The target is the plasmid stabilization system protein ParE from Methylobacteriaceae.

Target sequence (residues written without a prefix): MRLRLTRPAASQLDKVLAYLDRRNPQGARKVQQRLGAAMDLLLHHPFAGSRTARPGIRRLMARPYPYAITYQVAANEIVILGIRHTARRPQP

Starting antibody Fv (heavy chain H: and light chain L:, each numbered sequentially): VH: QVQLVQSGAEVKKPGASVKVSCKAFGYTFTEHYLHWVRQAPGQGLEWVGWINPEDGNTNYAQKFQGRVTMTRDTSISTAYMELSRLRSDDTAVYYCARRGGGGIAFDIWGQGTMVTVSS VL: DIQMTQSPSSVSASVGDRVTIACRASESISFWLNWYQQRPGKAPQLLIYAANILHSGVPSRFSGSGSGTDFTLTINSLQPEDFATYYCQQANLSPSTFGGGTKLEIK

Backbone model:
């Protein structure tokens, strides 16, 4: 089982961590570590995330931080589709 | 053009100090941590420490505690690393590097500054 | 401190070959591993960050894989400009530490 980020997901990760690093470096490292642990969980438990309205797309919360990972499970890989803040607004 | 430009090579005697500068171009200096990394001739990369240009906070590798001081001047977008009580095993190329690439990697490096410590 | 071990320390290969370089961390670093290329006499350049994300402008013949403690850099179809030393770096915990390097030489 392999894990990869799509280009949009990689860009979103970059934005999240760079934004946090600029304002709260210690918090940025903690969010980074939590996101890494969440992706590692998906390698061992691909279906740990909740189903979404879109078929085949799941969502895992990076508790206690307000970030969600959207992903899909393919034959031999986890594909991370997005990493987004869980605010009510439609975009960051 | 985003780049980091370092001061020229230095030759020092044991016991002296050296101060290397690193001037940033093409980006907002205070928005990225600057790291210092050194490389002895024929050897690998060794992390020295970082400075946050916004507030001047630093973090040094334990090996360099008490001998290294990192400072910056935001008015000229320049960082400095001063290493004191030099000894021959401090001979190395000293790099400054910007933290970028998702806030975890060094995406821009200076050209390096050779510091030679010899009797 | 997290110790990073690279293997092999050197490798000889020909243009067009496929090469893999390994990096092992002394404890889990999740996906927080970076790869750098250093040509002789030059500063290191970022190739890959977060184990498998290609830095902007890096050719697609470079790829990274792994998580936890075991990581691999793969170069498909070596080009003349790829003969250099490669370093991994963990970015999980301070102090950030580098592997000892792998020198890739032309056969």

All structures and outcomes here come from computation rather than experiment.

## Trial 1

What is the expected affinity change for the H:Y33R + H:G103L variant?

Result: A large predicted increase over the start, making this the current lead. H:R33 trades the tyrosine's contact with P25 for a salt bridge to D21. Where glycine only grazed the target, H:L103 rests against L13, D14 and L17, its backbone hydrogen-bonded to D14. Charge pairing and hydrophobic burial may both help, but their effects cannot be separated.

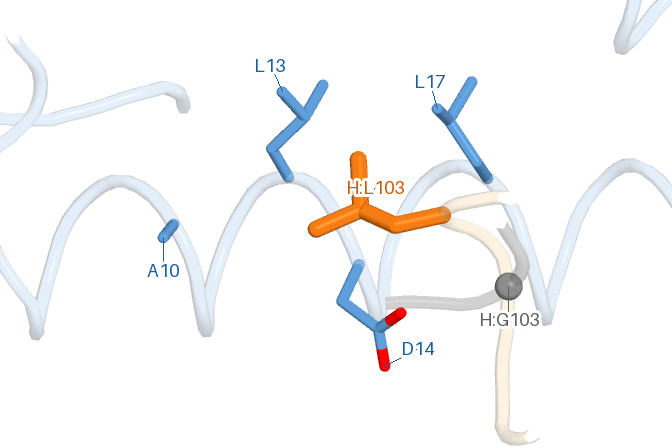
H:G103L beside A10, L13, D14 and L17, with the old binder overlaid on the new pose, the old residue gray, the new orange and the target blue. The close-ups each come from a single predicted structure, whose polar contacts are dashed; some don't hold up in repeat predictions, and the text doesn't count them.

## Trial 2

Does H:G102Y + L:N92S disrupt the binder's association with the target?

Result: No, predicted association is about the same, and the current lead stays. H:Y102 reaches L17, A18 and D21 and hydrogen-bonds to Q32, but the H:R99 salt bridge to D21 disappears. L:S92, like the asparagine, makes little contact. Gains and losses may cancel.

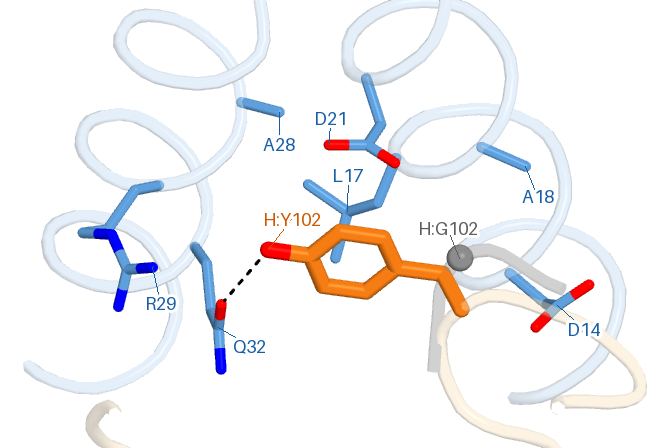
H:G102Y with target D14, L17, A18, D21 and Q32.

## Trial 3

Is the H:G102N + L:L93R variant a stronger binder?

Result: No, it is predicted to be far weaker and is dropped. H:N102 meets L17 and A18 but loses glycine's backbone-to-backbone hydrogen bond with D14. L:R93 only brushes Q33, as leucine did. These small changes do not explain so large a decline.

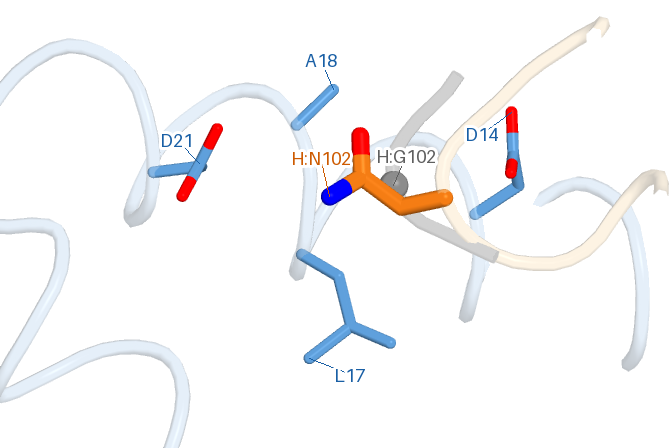
H:G102N with target D14, L17, A18 and D21.

## Trial 4

Is binding better after H:G102D + L:I53V, or not?

Result: Not better. Modelled binding is much worse, so the current lead stands. H:D102 abandons D14 for a salt bridge with R7, the pose shifts, and H:R99 loses its pairing with D21. The shorter L:V53 gives up L5 and A10. Repulsion between the new aspartate and the acidic D14 and D21 may contribute.

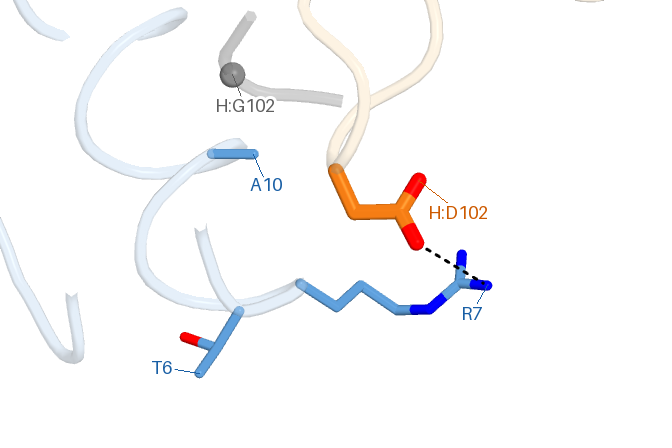
H:G102D near target T6, R7 and A10, with the old binder overlaid on the new pose.

## Trial 5

What is your best estimate: does H:L103K + L:W32Q strengthen, weaken or preserve binding?

Result: It greatly weakens binding, by this prediction, and is discarded. H:K103 loses the leucine's hold on L13 and L17 and scarcely reaches D14. L:Q32 keeps target Q32 but loses L13 and G36, and the binder moves. Polar side chains probably make poor covers for this hydrophobic patch.

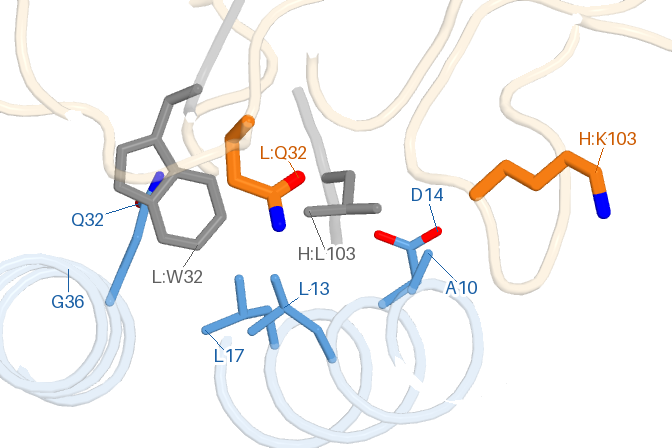
H:L103K + L:W32Q with target L13, D14, L17, Q32 and G36.

## Trial 6

What affinity change would you expect from H:G102Y + L:F31V?

Result: A predicted increase, and this becomes the current lead. Unlike glycine, H:Y102 spreads across L17, A18, D21, A28 and Q32, hydrogen-bonding to Q32 while keeping a backbone bond to D14. L:V31 touches L5 in place of L3 and M39, and the H:I104 backbone gains a bond to D14. The same tyrosine brought no net gain in trial 2, so its partner substitution appears to matter.

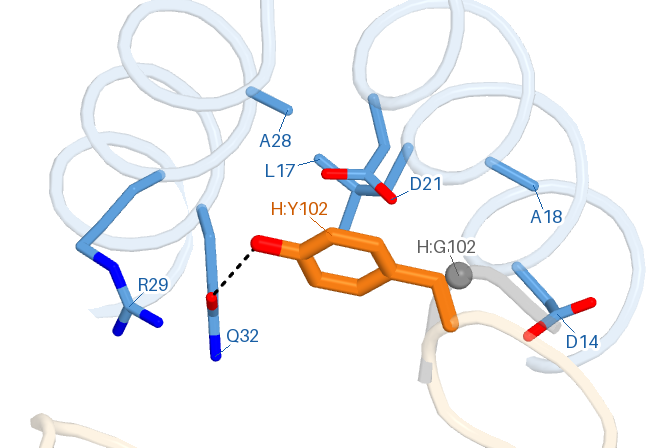
H:G102Y with target D14, L17, A18, D21, A28 and Q32.

## Trial 7

Does H:Y102L + L:N92S disrupt association with the target?

Result: Yes, modelled association suffers, and neither substitution is kept. H:L102 retains D14, L17 and D21 but loses A18, A28 and Q32. L:S92 keeps the backbone hydrogen bond to Q33 but not the asparagine's side-chain bond. Shorter reach at both positions is a plausible cause.

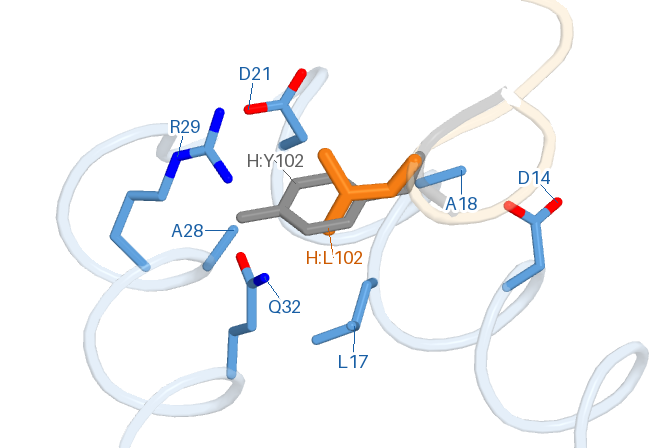
H:Y102L with target L17, A18, D21, A28 and Q32.

## Trial 8

Is the H:Y102L + L:N52D variant a stronger binder?

Result: No, it is computed to be far weaker than the current lead, which stays. H:L102 holds only A18 of the tyrosine's broad footprint. L:D52 remains against R4 but loses the hydrogen bond to the L5 backbone, perhaps because aspartate lacks asparagine's amide donor.

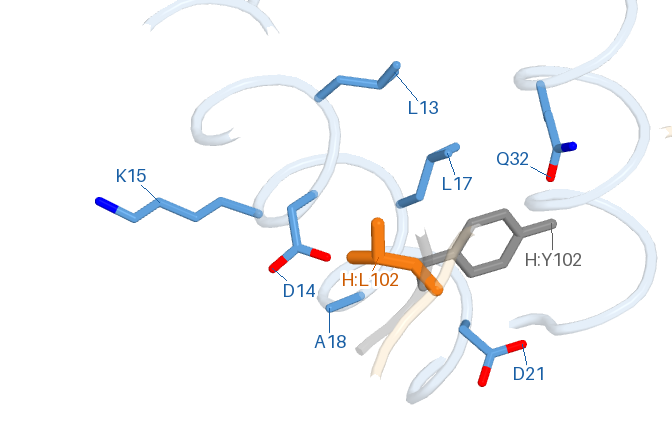
H:Y102L with target D14, L17, A18, D21 and Q32.

## Trial 9

Is binding better after L:S30Q + L:W32N, or not?

Result: Not better. Predicted binding is worse, and the pair is set aside. L:Q30 still hydrogen-bonds to D40, but no longer to the G36 backbone. L:N32 merely skims Q32, whereas tryptophan covered L13, Q32, G36 and M39. Removing the aromatic ring probably leaves this surface poorly filled.

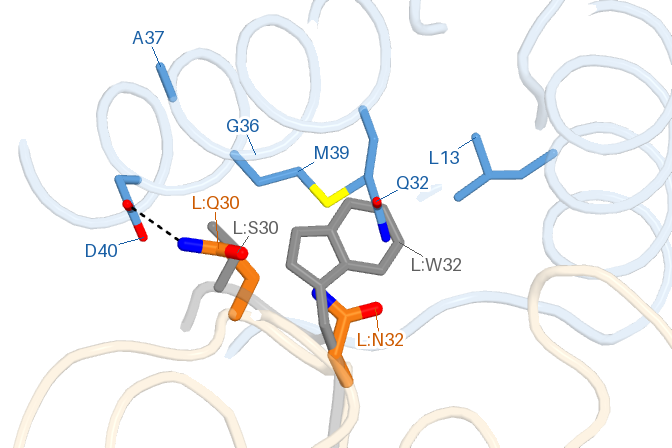
L:S30Q + L:W32N with target L13, Q32, G36, M39 and D40.

## Trial 10

Would you estimate that H:Y102S + L:S28D strengthens, weakens or preserves binding?

Result: It weakens binding sharply, by this prediction, and is dropped. The variant cannot be placed reliably on the target, so its contacts are unknown. Losing the tyrosine ring could hurt, as could putting an acid where L:S28 hydrogen-bonded to D40.

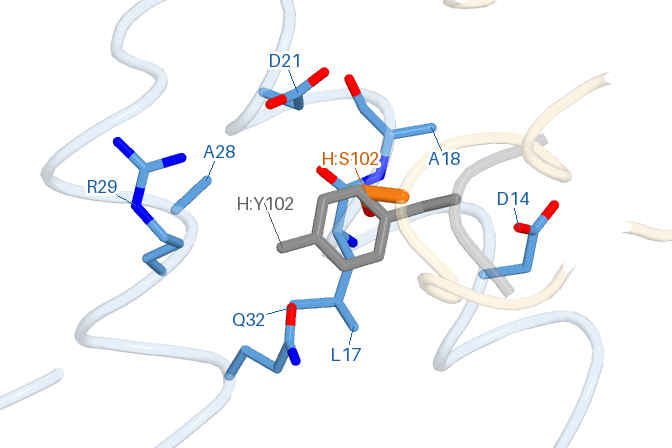
H:Y102S with target D14, L17, A18, D21 and Q32.

## Trial 11

What is the expected affinity change for H:I104L + L:N52R?

Result: A large predicted decrease, leaving the current lead in place. H:L104 loses the backbone bond to D14, and L:R52 leaves R4 and L5 for L3. The binder repositions, with H:Y102 coming away from L17, A18 and D21. A long, positive side chain may fit badly beside R4, though the altered branching at H:104 could also matter.

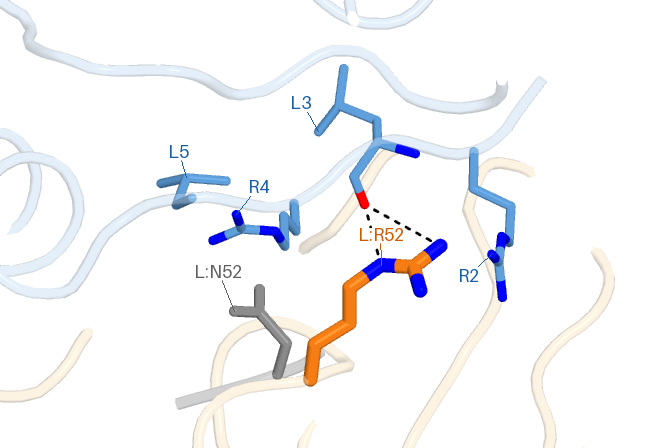
L:N52R with target R2, L3, R4 and L5.

## Trial 12

Does H:R33Y + H:Y102S disrupt the binder's association with the target?

Result: Yes, predicted association is poorer, and neither is carried forward. H:Y33 forfeits the D21 salt bridge and hardly reaches P25. H:S102 hydrogen-bonds to D21 and the backbones of L17 and A18, but covers less surface and loses Q32. The new bonds apparently cannot replace the charge pair and ring together.

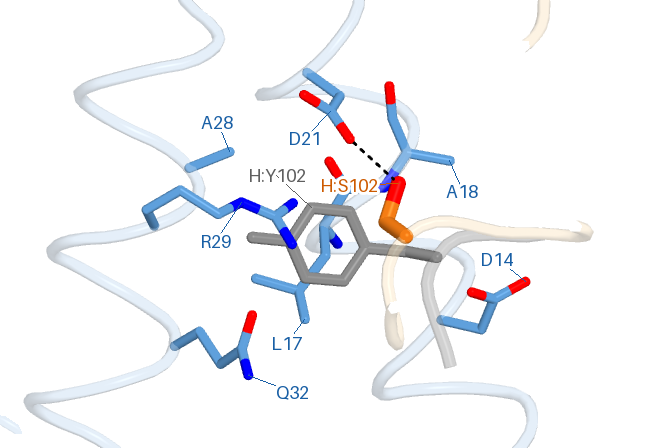
H:Y102S with target L17, A18, D21 and Q32.

## Trial 13

Is the L:W32F + L:A91T variant a stronger binder?

Result: Yes, it is predicted to be stronger and becomes the current lead. L:F32 keeps L13 and Q32 while releasing G36 and M39, and L:T91 loses alanine's backbone bond to Q32. L:V31 now reaches M39 and L:S67 meets L3, but other contacts go, including an H:E54 salt bridge to R22. The smaller ring may let its neighbours settle closer, although the contacts do not clearly explain the gain.

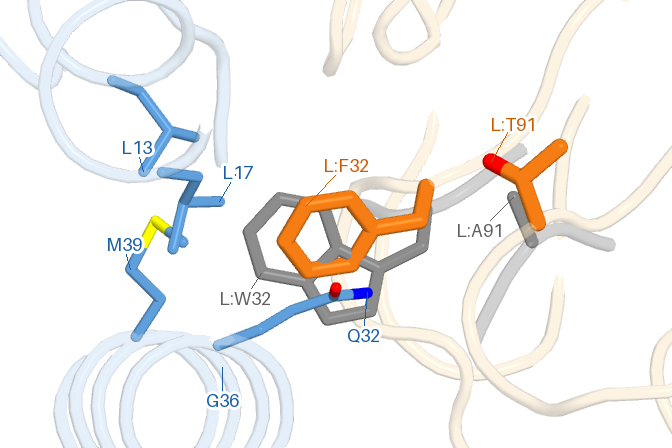
L:W32F + L:A91T with target L13, L17, Q32, G36 and M39.

## Trial 14

Is binding better after H:Y102S + L:F32W, or not?

Result: Not better. Computed binding is worse, so the current lead holds. L:W32 regains G36 and M39, while H:S102 stays by D14, L17 and A18 but loses D21 and Q32. Serine is probably too small for this site, though the returning tryptophan may share the blame.

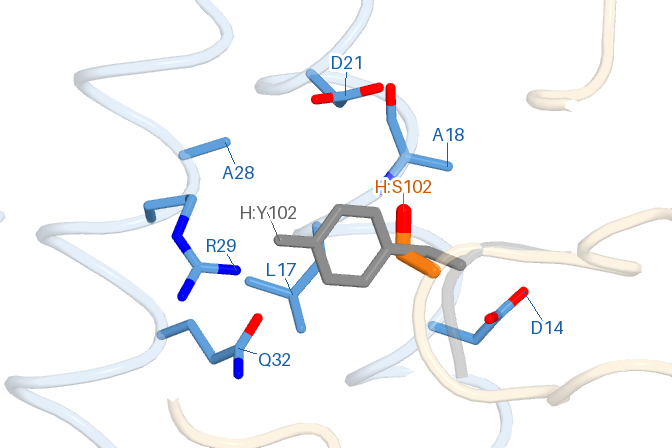
H:Y102S with target D14, L17, A18, D21 and Q32.

## Trial 15

By your best estimate, does H:Y102L + H:L103N strengthen, weaken or preserve binding?

Result: It weakens binding, by this prediction, and is not kept. H:L102 holds L17 and D21 but loses A18 and the hydrogen bonds to D14 and Q32. H:N103 keeps its backbone bond to D14 without leucine's close fit against L13 and D14. Reduced nonpolar coverage is a likely reason.

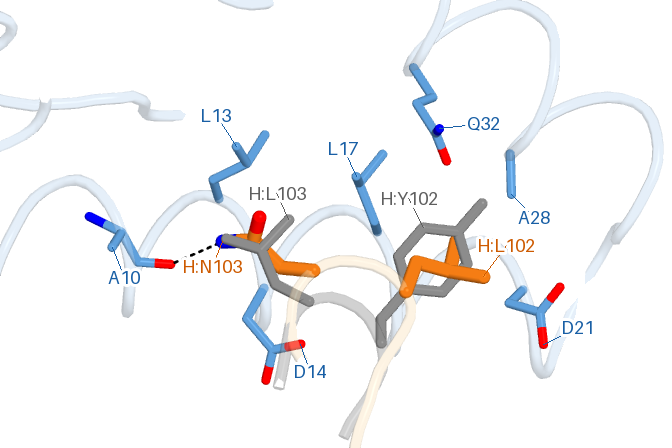
H:Y102L + H:L103N with target L13, D14, L17, D21 and Q32.

## What the target wants

The best design comes from trial 13. It carries H:Y33R + H:G102Y + H:G103L + L:F31V + L:W32F + L:A91T and is predicted to bind far better than the start, with a confidently modelled interface.

Final sequence: VH: QVQLVQSGAEVKKPGASVKVSCKAFGYTFTEHRLHWVRQAPGQGLEWVGWINPEDGNTNYAQKFQGRVTMTRDTSISTAYMELSRLRSDDTAVYYCARRGGYLIAFDIWGQGTMVTVSS VL: DIQMTQSPSSVSASVGDRVTIACRASESISVFLNWYQQRPGKAPQLLIYAANILHSGVPSRFSGSGSGTDFTLTINSLQPEDFATYYCQQTNLSPSTFGGGTKLEIK

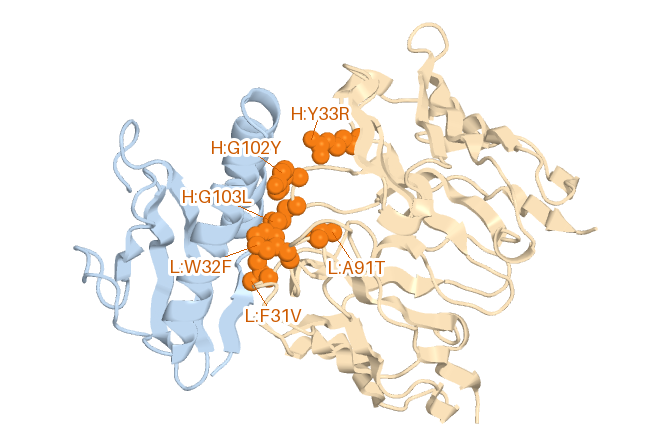
The whole final complex, with the target pale blue, the binder pale orange and side chains that differ from the start as orange spheres.

Because substitutions came in pairs, preferences at single positions are inferences. Along the target helix from L13 to D21, the predictions favor a positive H:R33 opposite D21, a hydrophobic H:L103 against L13, and a tyrosine at H:102 that covers L17 and A18 and hydrogen-bonds to Q32. The backbones of H:102 and H:103 secure D14.

In the light chain, they favor an aromatic residue at L:32 over L13 and Q32, best as phenylalanine paired with L:T91, and a compact, nonpolar L:V31 against L5 and M39. Neutral polar L:N52 and L:S28 hydrogen-bond to the L5 backbone and D40 respectively, while L:I53 rests on R7 and A10.

The predictions argue against replacing H:Y102 with leucine or serine, putting polar side chains at H:103 or L:32, adding either charge at L:52, and placing acids near target D14, D21 or D40.